# Design review: a nanobody against a Clostridium peptidase A2 domain-containing protein

Target, possibly a single domain of the protein: MSINLSLRDGIPFITAEFINDNNKIFTKNILIDTGAGSSILSSNIAIEIGLTPGPNDVINRVRGVGGYEFVYQKSIDKIKISDTEVCDFTIEVGDMDYGFDIDGILGTDFLRASKAIIDMNKLMIRFKNNVSEDVE

Starting nanobody (VHH): EVQLVESGGGLVQPGGSLRLSCVGSGRITDRTSMGWYRQAPGQEPEFLARIMSSGVTIYADSVKGRFTISRDLAKSTVYLQMDYLKPEDTAVYYCNADSRRLGFDAWGQGTQVTVSS

Predicted starting complex, target first:
Amino acid sequence: MSINLSLRDGIPFITAEFINDNNKIFTKNILIDTGAGSSILSSNIAIEIGLTPGPNDVINRVRGVGGYEFVYQKSIDKIKISDTEVCDFTIEVGDMDYGFDIDGILGTDFLRASKAIIDMNKLMIRFKNNVSEDVE
Amino acid sequence: EVQLVESGGGLVQPGGSLRLSCVGSGRITDRTSMGWYRQAPGQEPEFLARIMSSGVTIYADSVKGRFTISRDLAKSTVYLQMDYLKPEDTAVYYCNADSRRLGFDAWGQGTQVTVSS
């Protein structure tokens, strides 16, 4: 099943639902980035679903344009795109205050976990989680 | 133009407390990310704590449970409460303010903290 990508200034965005601790948030401001090794959720969004810093959280150092950026790592119960779900996913949380609407980035860790196929000609994404579709 | 002025450093005995202040001016807003770093002689700067643009706070493992970052938005001021100070906390402490939206990465001149008998 294919889902449309929304281009904003040439950048592909998708709608996703983030579910944690029986809370959920639905946003159209999720960037698909094959150039990012890890997925990140805005701290503004993350705190609304209980993904707040805790004493045992891993703090990662990521390199940004202006130097090093610090993020904290959380396990999110579920990320849902249309009928596709990825459960118990490790996501990073950080600042995304860039002056335009962005709530998160789904990087190659998510794209591999969800078995994503991106068709840039048709501006669509689909996910191969169905056993009947995995014909060798 | 963004300027930061740290204060509150000084000499304190081991086990004591200090509260550092960093007063910002210029384009500092309630969405500006602010944090604290320190540098001892001959060492690289060490990250201590940061308040993200959302208000979420994070801490380096070396200071969790001893240091607390907070801010007073009405005064454009960020604080570092330092408890249970040890001689190894001796360093120059620097405030940083960063905004990707407004395009600045500003540093204060630093304030000396010395933990000694």
């Amino acid at each position: 099943m294919s889902i449309n990508l929304s281009l904003r200034d040439g950048i592909p965005f998708i709608t996703a639902e983030f579910i944690n601790d029986n809370n959920k948030i639905f946003t159209k401001n999720i960037l698909i980035d094959t150039g990012a090794g890890s997925s990140i959720l805005s701290s503004n969004i993350a705190i609304e679903i209980g993904l707040t810093p805790g004493p045992n959280d891993v703090i990662n150092r990521v390199r940004g344009v202006g130097g090093y950026e610090f993020v904290y790592q959380k396990s999110i119960d579920k990320i849902k795109i249309s009928d596709t779900e990825v459960c118990d996913f490790t996501i990073e949380v950080g600042d995304m205050d860039y002056g335009f609407d962005i709530d998160g980035i789904l990087g190659t860790d998510f794209l591999r976990a969800s078995k994503a196929i991106i068709d840039m000609n048709k501006l669509m994404i689909r996910f191969k989680n169905n056993v009947s579709e995995d014909v060798e | 133009e963004v300027q930061l002025v740290e204060s509150g450093g000084g000499l304190v005995q081991p086990g004591g407390s200090l509260r550092l202040s960093c007063v910002g001016s210029g384009r500092i807003t309630d969405r500006t990310s602010m944090g604290w770093y320190r540098q001892a002689p001959g060492q690289e700067p060490e990250f201590l704590a940061r308040i993200m643009s959302s208000g979420v706070t994070i801490y380096a493992d070396s200071v969790k449970g001893r240091f607390t970052i907070s801010r007073d938005l009405a005064k454009s001021t960020v604080y570092l409460q330092m408890d249970y100070l040890k001689p190894e906390d001796t360093a120059v402490y620097y405030c940083n303010a960063d905004s990707r939206r407004l395009g600045f990465d500003a540093w204060g001149q630093g304030t000396q903290v010395t933990v000694s008998s």

The site combined a helix bearing target S43, N44 and I47, strands presenting F70 and Y72, and an acidic loop containing D95 and D97. The binder's CDR2 initially lay across this surface, with M52, V56 and I58 against target Y72, S53 hydrogen-bonded to D95, and S54 to S43. Binder R31 and R101 formed salt bridges with target D97, and R100 with E69.

All structures and binding outcomes here are computational estimates, with no measurement behind them. Residues are numbered sequentially along each chain, not by an antibody scheme. Each candidate was compared with the template, the best design up to that point.

## 1. V56G, R100L, R101K

The calculation strongly disfavored V56G, R100L and R101K together. No reliable pose emerged. Glycine removed the CDR2 side chain that had rested on target P53 and Y72, while leucine in CDR3 could not reproduce arginine's salt bridge to target E69. Lysine kept the charge at 101. Individual effects could not be separated, and the starting design remained the template.

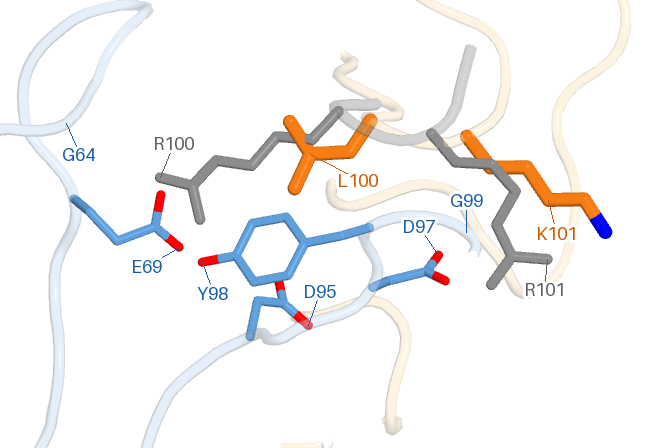
R100L and R101K overlaid on the earlier pose near target E69, D97 and Y98, with old side chains gray, new ones orange and target residues blue. In every panel, a dashed line is a polar contact in that particular model; only those that persist from model to model count as bonds in the text.

## 2. M52F

M52F, in CDR2, was strongly favored. Phenylalanine kept methionine's contacts with target G94 and D95 and touched S43 in place of Y72, while binder R100 gained packing against target G67. A flat, rigid ring probably fitted the surface over glycine better than a flexible chain did. This candidate became the template.

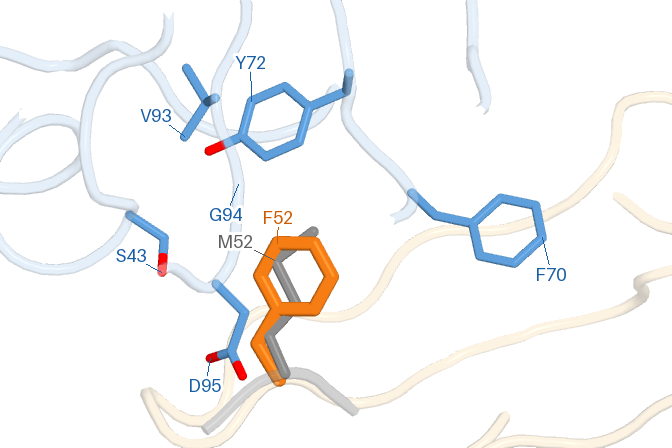
M52F among target S43, Y72, G94 and D95.

## 3. F52L

Replacing that ring through F52L was heavily disfavored, and the complex could not be modelled with confidence. Leucine is also hydrophobic but is smaller and branched, which suggested that covering target S43, G94 and D95 depended on size and shape. F52 stayed.

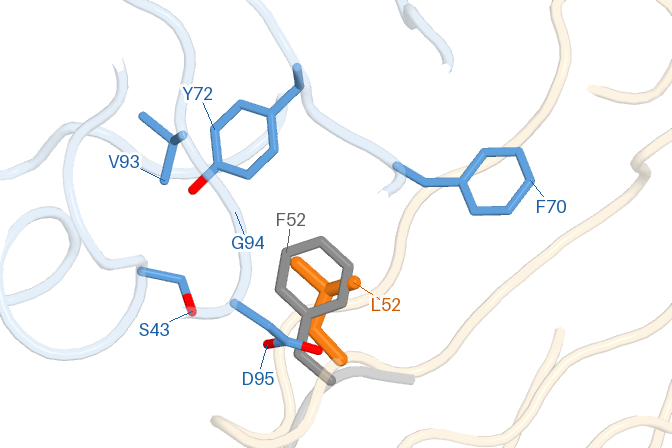
F52L beside target S43, G94 and D95.

## 4. S53R, R100K, F104Y

The calculation favored the combination of S53R, R100K and F104Y. In CDR2, R53 kept serine's backbone hydrogen bond to target D95 and added salt bridges with D95 and D97, a natural match for an acidic loop. In CDR3, K100 packed against target D97 and Y98, giving up arginine's salt bridge to E69 and its hydrogen bonds to the backbone from V65 to Y68. Neither residue at binder position 104 made steady contact. The new salt bridges were a plausible source of the gain, though no replacement was tested alone. All three entered the template.

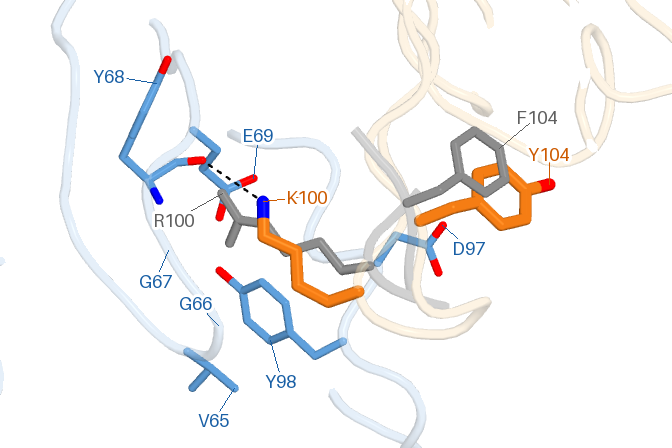
R100K and F104Y, with target V65 to E69, D97 and Y98.

## 5. R31N, S99N

R31N in CDR1 with S99N in CDR3 was disfavored. Both positions only grazed target D97, before and after. Binder R101 gained contact with target F100, but binder D98 came close to the like-charged target D97. That repulsion, with one less positive charge nearby, may have been responsible. Neither replacement was kept.

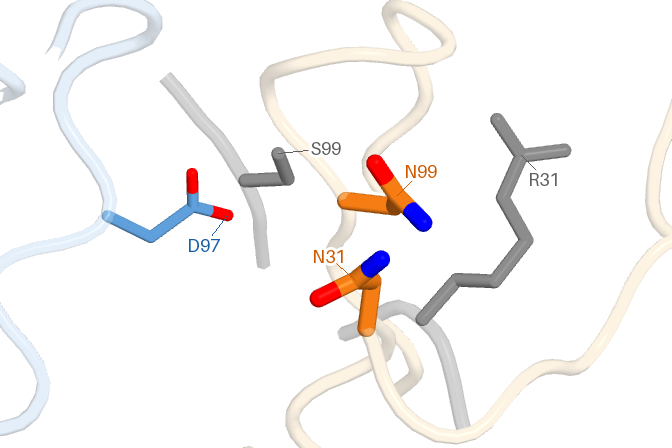
S99N and R31N, with target D97.

## 6. R101Y

On its own, R101Y was disfavored by the calculation. The CDR3 arginine had packed only against target G99, whereas tyrosine also reached D97 and Y98 and made a main-chain hydrogen bond with D97. The extra contacts did not explain the result, but losing a positive charge near an acidic surface might. R101 was retained.

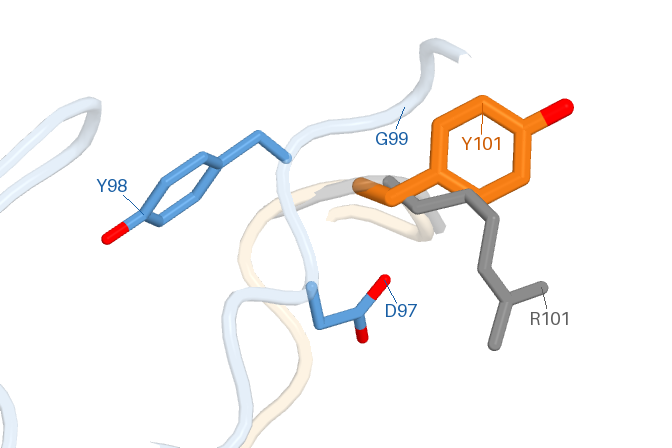
R101Y alongside target D97, Y98 and G99.

## 7. F52L, Y104F

Pairing F52L with Y104F was strongly disfavored. In this template F52 touched target S43, Y72, G94 and D95, and leucine held only the last two. Binder V56 also lost target S43, and framework K64 lost its hydrogen bond to the target D57 backbone, although R101 gained one to D97. Position 104 still made no steady contact. Given candidate 3, leucine was the likelier cause, and the template stood.

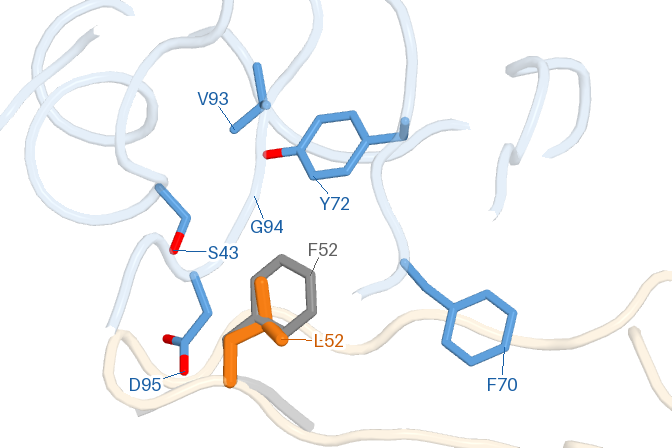
F52L with target S43, Y72, G94 and D95.

## 8. F52Y, R53E, R101E

F52Y, R53E and R101E were together heavily disfavored, yielding no trustworthy pose. The glutamates reversed two positive charges, including the one paired with target D95 and D97, so repulsion was a reasonable inference. Tyrosine at 52 could not be judged in that company. None was carried forward.

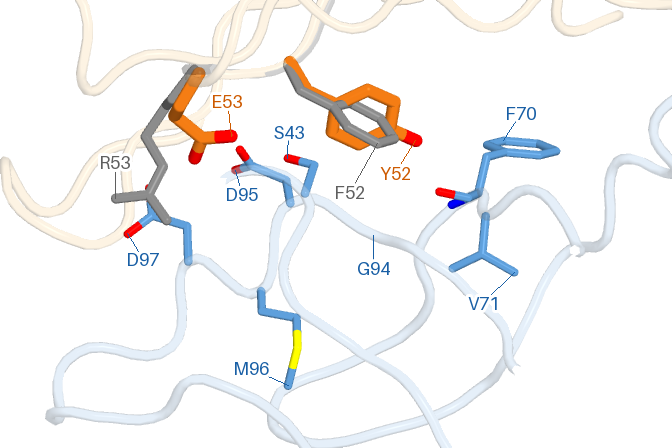
F52Y and R53E superimposed on the earlier pose near target S43, G94, D95 and D97.

## 9. S33Y, R53G, I58T

The calculation came out strongly against S33Y, R53G and I58T. It could not place the binder confidently. Tyrosine added bulk where CDR1 had just brushed target D95, and glycine removed the salt-bridging side chain. Threonine put a smaller, polar residue where CDR2 had packed on target P53, I59, F70 and Y72. Any of these could have mattered, and all were dropped.

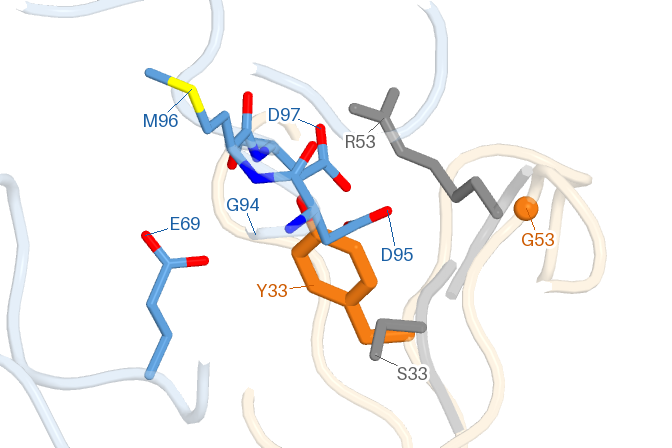
R53G and S33Y mapped onto the earlier pose near target E69, D95 and D97.

## 10. S54H, R101M

The candidate carrying S54H and R101M was disfavored. Histidine in CDR2 still touched target N44 but lost serine's hydrogen bond and packing with S43, and binder F52 lost target Y72. Methionine kept the contact with target G99 without arginine's charge. Either a poorer fit against the helix or the lost charge could have contributed. The template was unchanged.

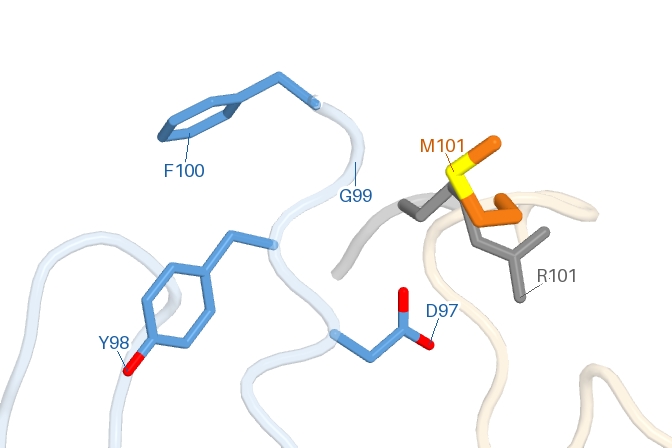
R101M near target D97, Y98, G99 and F100.

## 11. Y59F

Y59F left the calculated outcome essentially level. With or without its hydroxyl, this CDR2 ring made only glancing contact with target I59, so the hydroxyl appeared to contribute little. The template kept tyrosine.

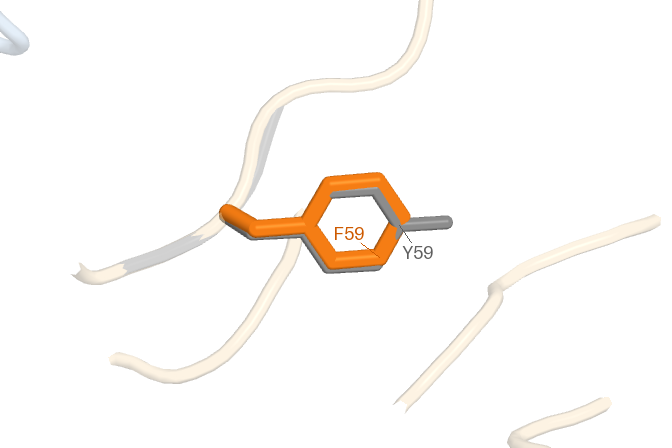
Y59F, with no target residue near enough to draw.

## 12. S33R, S54T, D98E

Combining S33R, S54T and D98E was strongly disfavored. R33, where serine had skimmed target D95, packed against it and formed a salt bridge with E69. T54 preserved the hydrogen bond to target S43 and added contact with I47. Binder R50 and K100 gained contacts with target F70 and G66, respectively. Against this, binder V56 lost target S43, and E98 in CDR3 lost aspartate's marginal contact with target D97. These changes did not account for so large a decline. The candidate was set aside.

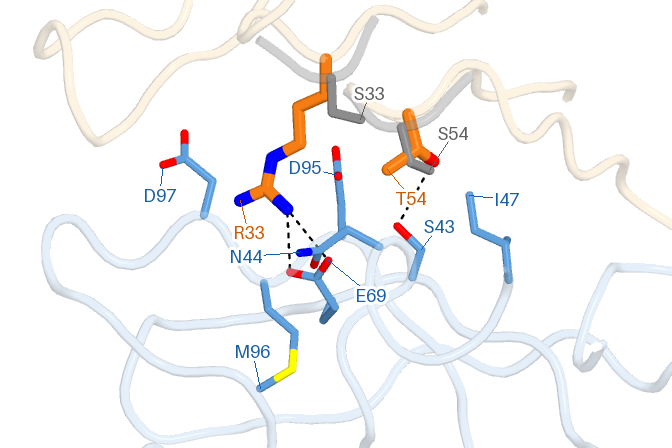
S54T and S33R with target S43, N44, I47, E69 and D95.

## 13. I58L, S99E

I58L with S99E was heavily disfavored by the calculation. Leucine retained target I59, F70 and Y72 but lost P53. Binder F52 lost target Y72 and K64 lost its bond to D57, although S33 gained a hydrogen bond to D95. E99, like serine, was barely in contact with target D97, but brought a like charge. Altered branching, repulsion or both may have been at fault. Neither replacement was adopted.

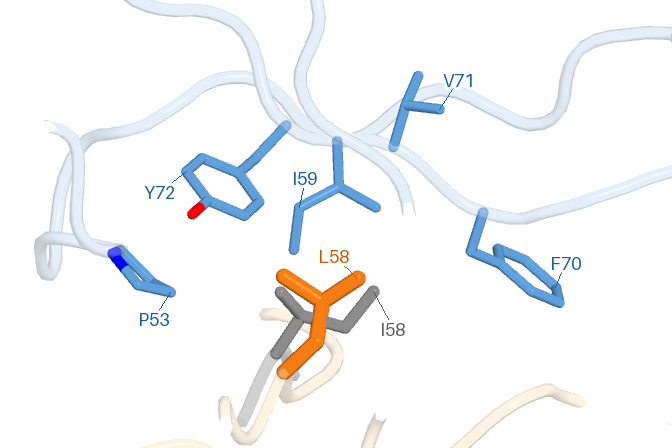
I58L against target P53, I59, F70 and Y72.

## 14. Y59I

The calculation disfavored Y59I. Contact with target I59 was marginal both before and after, so the interface offered no explanation. Since phenylalanine had been tolerated, an aromatic ring here may help support the binder's own structure. Y59 remained.

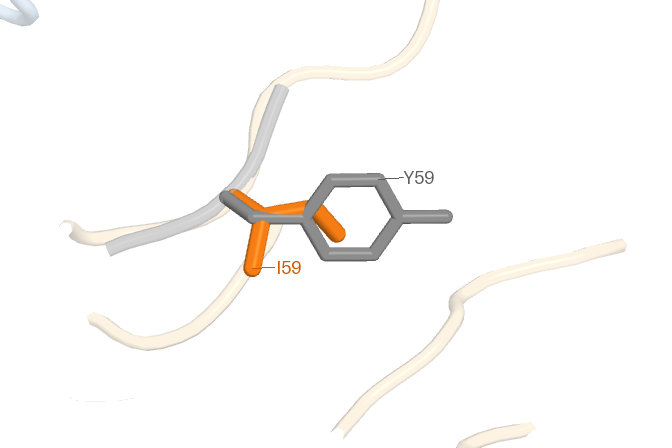
Y59I, with no target residue within drawing range.

## 15. R53F, I58L

R53F and I58L were jointly disfavored by a wide margin. Phenylalanine kept the backbone hydrogen bond to target D95 and packed on D95 and D97, but could not form salt bridges. L58 lost target P53 and F70 while picking up V71. Binder V56 lost target S43, K64 lost its bond to D57, and D98 approached the like-charged D97, to which R101 gained a backbone hydrogen bond. Both charge pairing and packing appeared to suffer, and the template was retained.

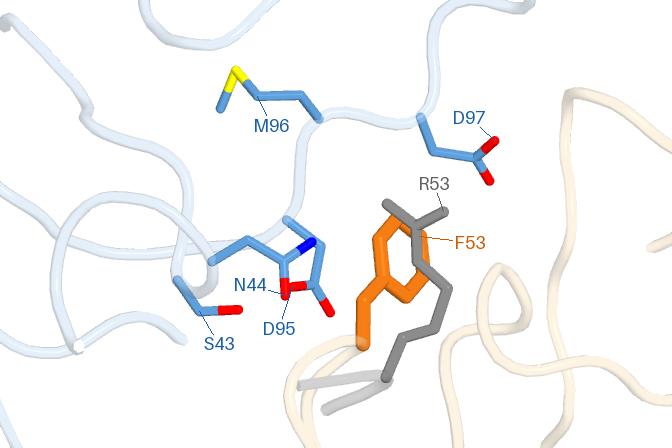
R53F beside target D95, M96 and D97.

## 16. F52W, V56I

The calculation favored F52W with V56I. Tryptophan kept phenylalanine's contacts with target S43, Y72, G94 and D95 and extended to F70 and V93. Isoleucine held target S43 and P53, gave up Y72, and reached I47 and T52. The larger side chains seemed to fill the space between helix and strands more completely, though their contributions were not separated. Both joined the template.

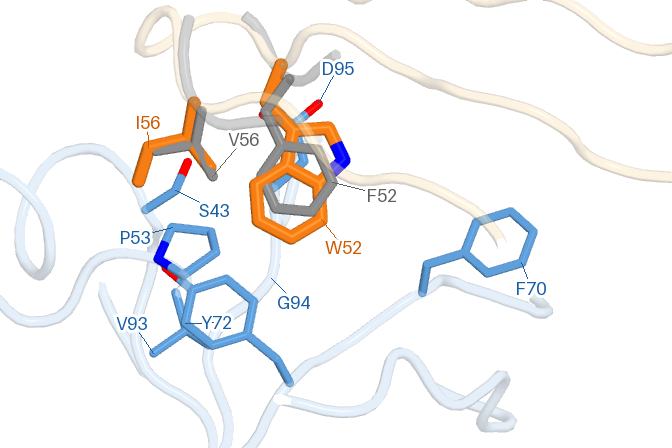
F52W and V56I among target S43, P53, F70, Y72, V93 and G94.

## 17. R31Y

R31Y alone was strongly disfavored and gave no dependable pose. Arginine had made only slight contact with target D97, too little to explain the outcome. Its charge or its influence on CDR1 shape may have mattered, consistent with candidate 5. R31 stayed.

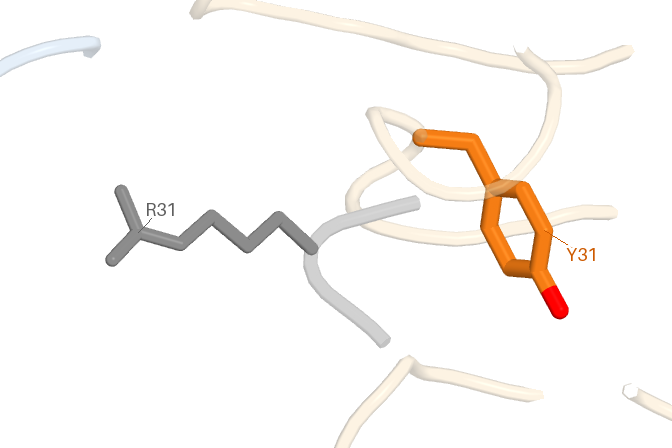
R31Y laid onto the earlier pose, with no target residue close enough to show.

## 18. S54D, I56L, Y59N

The set S54D, I56L and Y59N was heavily disfavored. Aspartate kept the hydrogen bond to target S43 but lost serine's packing on S43 and N44. Leucine retained target I47 and P53, exchanging S43 and T52 for Y72. Binder W52 lost target F70, while K100 gained a hydrogen bond to the Y68 backbone. N59 still only grazed target I59 and lacked the ring. Looser CDR2 packing was a plausible cause, and none of these was kept.

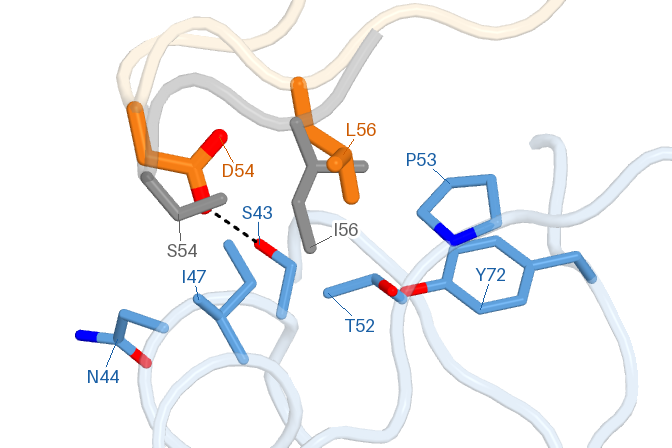
I56L and S54D with target S43, N44, I47, T52, P53 and Y72.

## The resulting design

Candidate 16 was the best overall, strongly favored over the start and with a confidently predicted interface. It differed from the start by M52W, S53R, V56I, R100K and F104Y.

Final sequence: EVQLVESGGGLVQPGGSLRLSCVGSGRITDRTSMGWYRQAPGQEPEFLARIWRSGITIYADSVKGRFTISRDLAKSTVYLQMDYLKPEDTAVYYCNADSKRLGYDAWGQGTQVTVSS

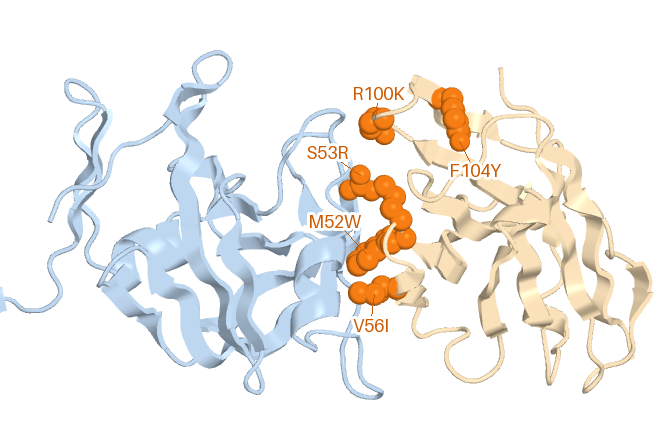
The whole final complex, with the target pale blue, the binder pale orange and side chains that differ from the start as orange spheres.

## What the predictions favored

CDR2 carried most of the modelled interface. The predictions favored a large aromatic at binder position 52 over target G94, and arginine at 53 against D95 and D97. The best design had a small serine at 54 hydrogen-bonded to target S43, isoleucine at 56 against I47 and P53, and isoleucine at 58 against I59, F70 and Y72. Support for these choices, apart from a ring at 52, came from combined replacements.

Around that core, framework F47 packed on target F70 and K64 bonded to the D57 backbone. In CDR3, K100 lay against target D97 and Y98, and R101 formed a salt bridge with target D101. The predictions also favored keeping binder R31 and an aromatic at 59, despite their slight contacts.

The clearest replacements to avoid were leucine at 52, isoleucine at 59, and tyrosine at 31 or 101. Every candidate that added negative charge, or replaced R53 or I58, was also disfavored, though always alongside other changes.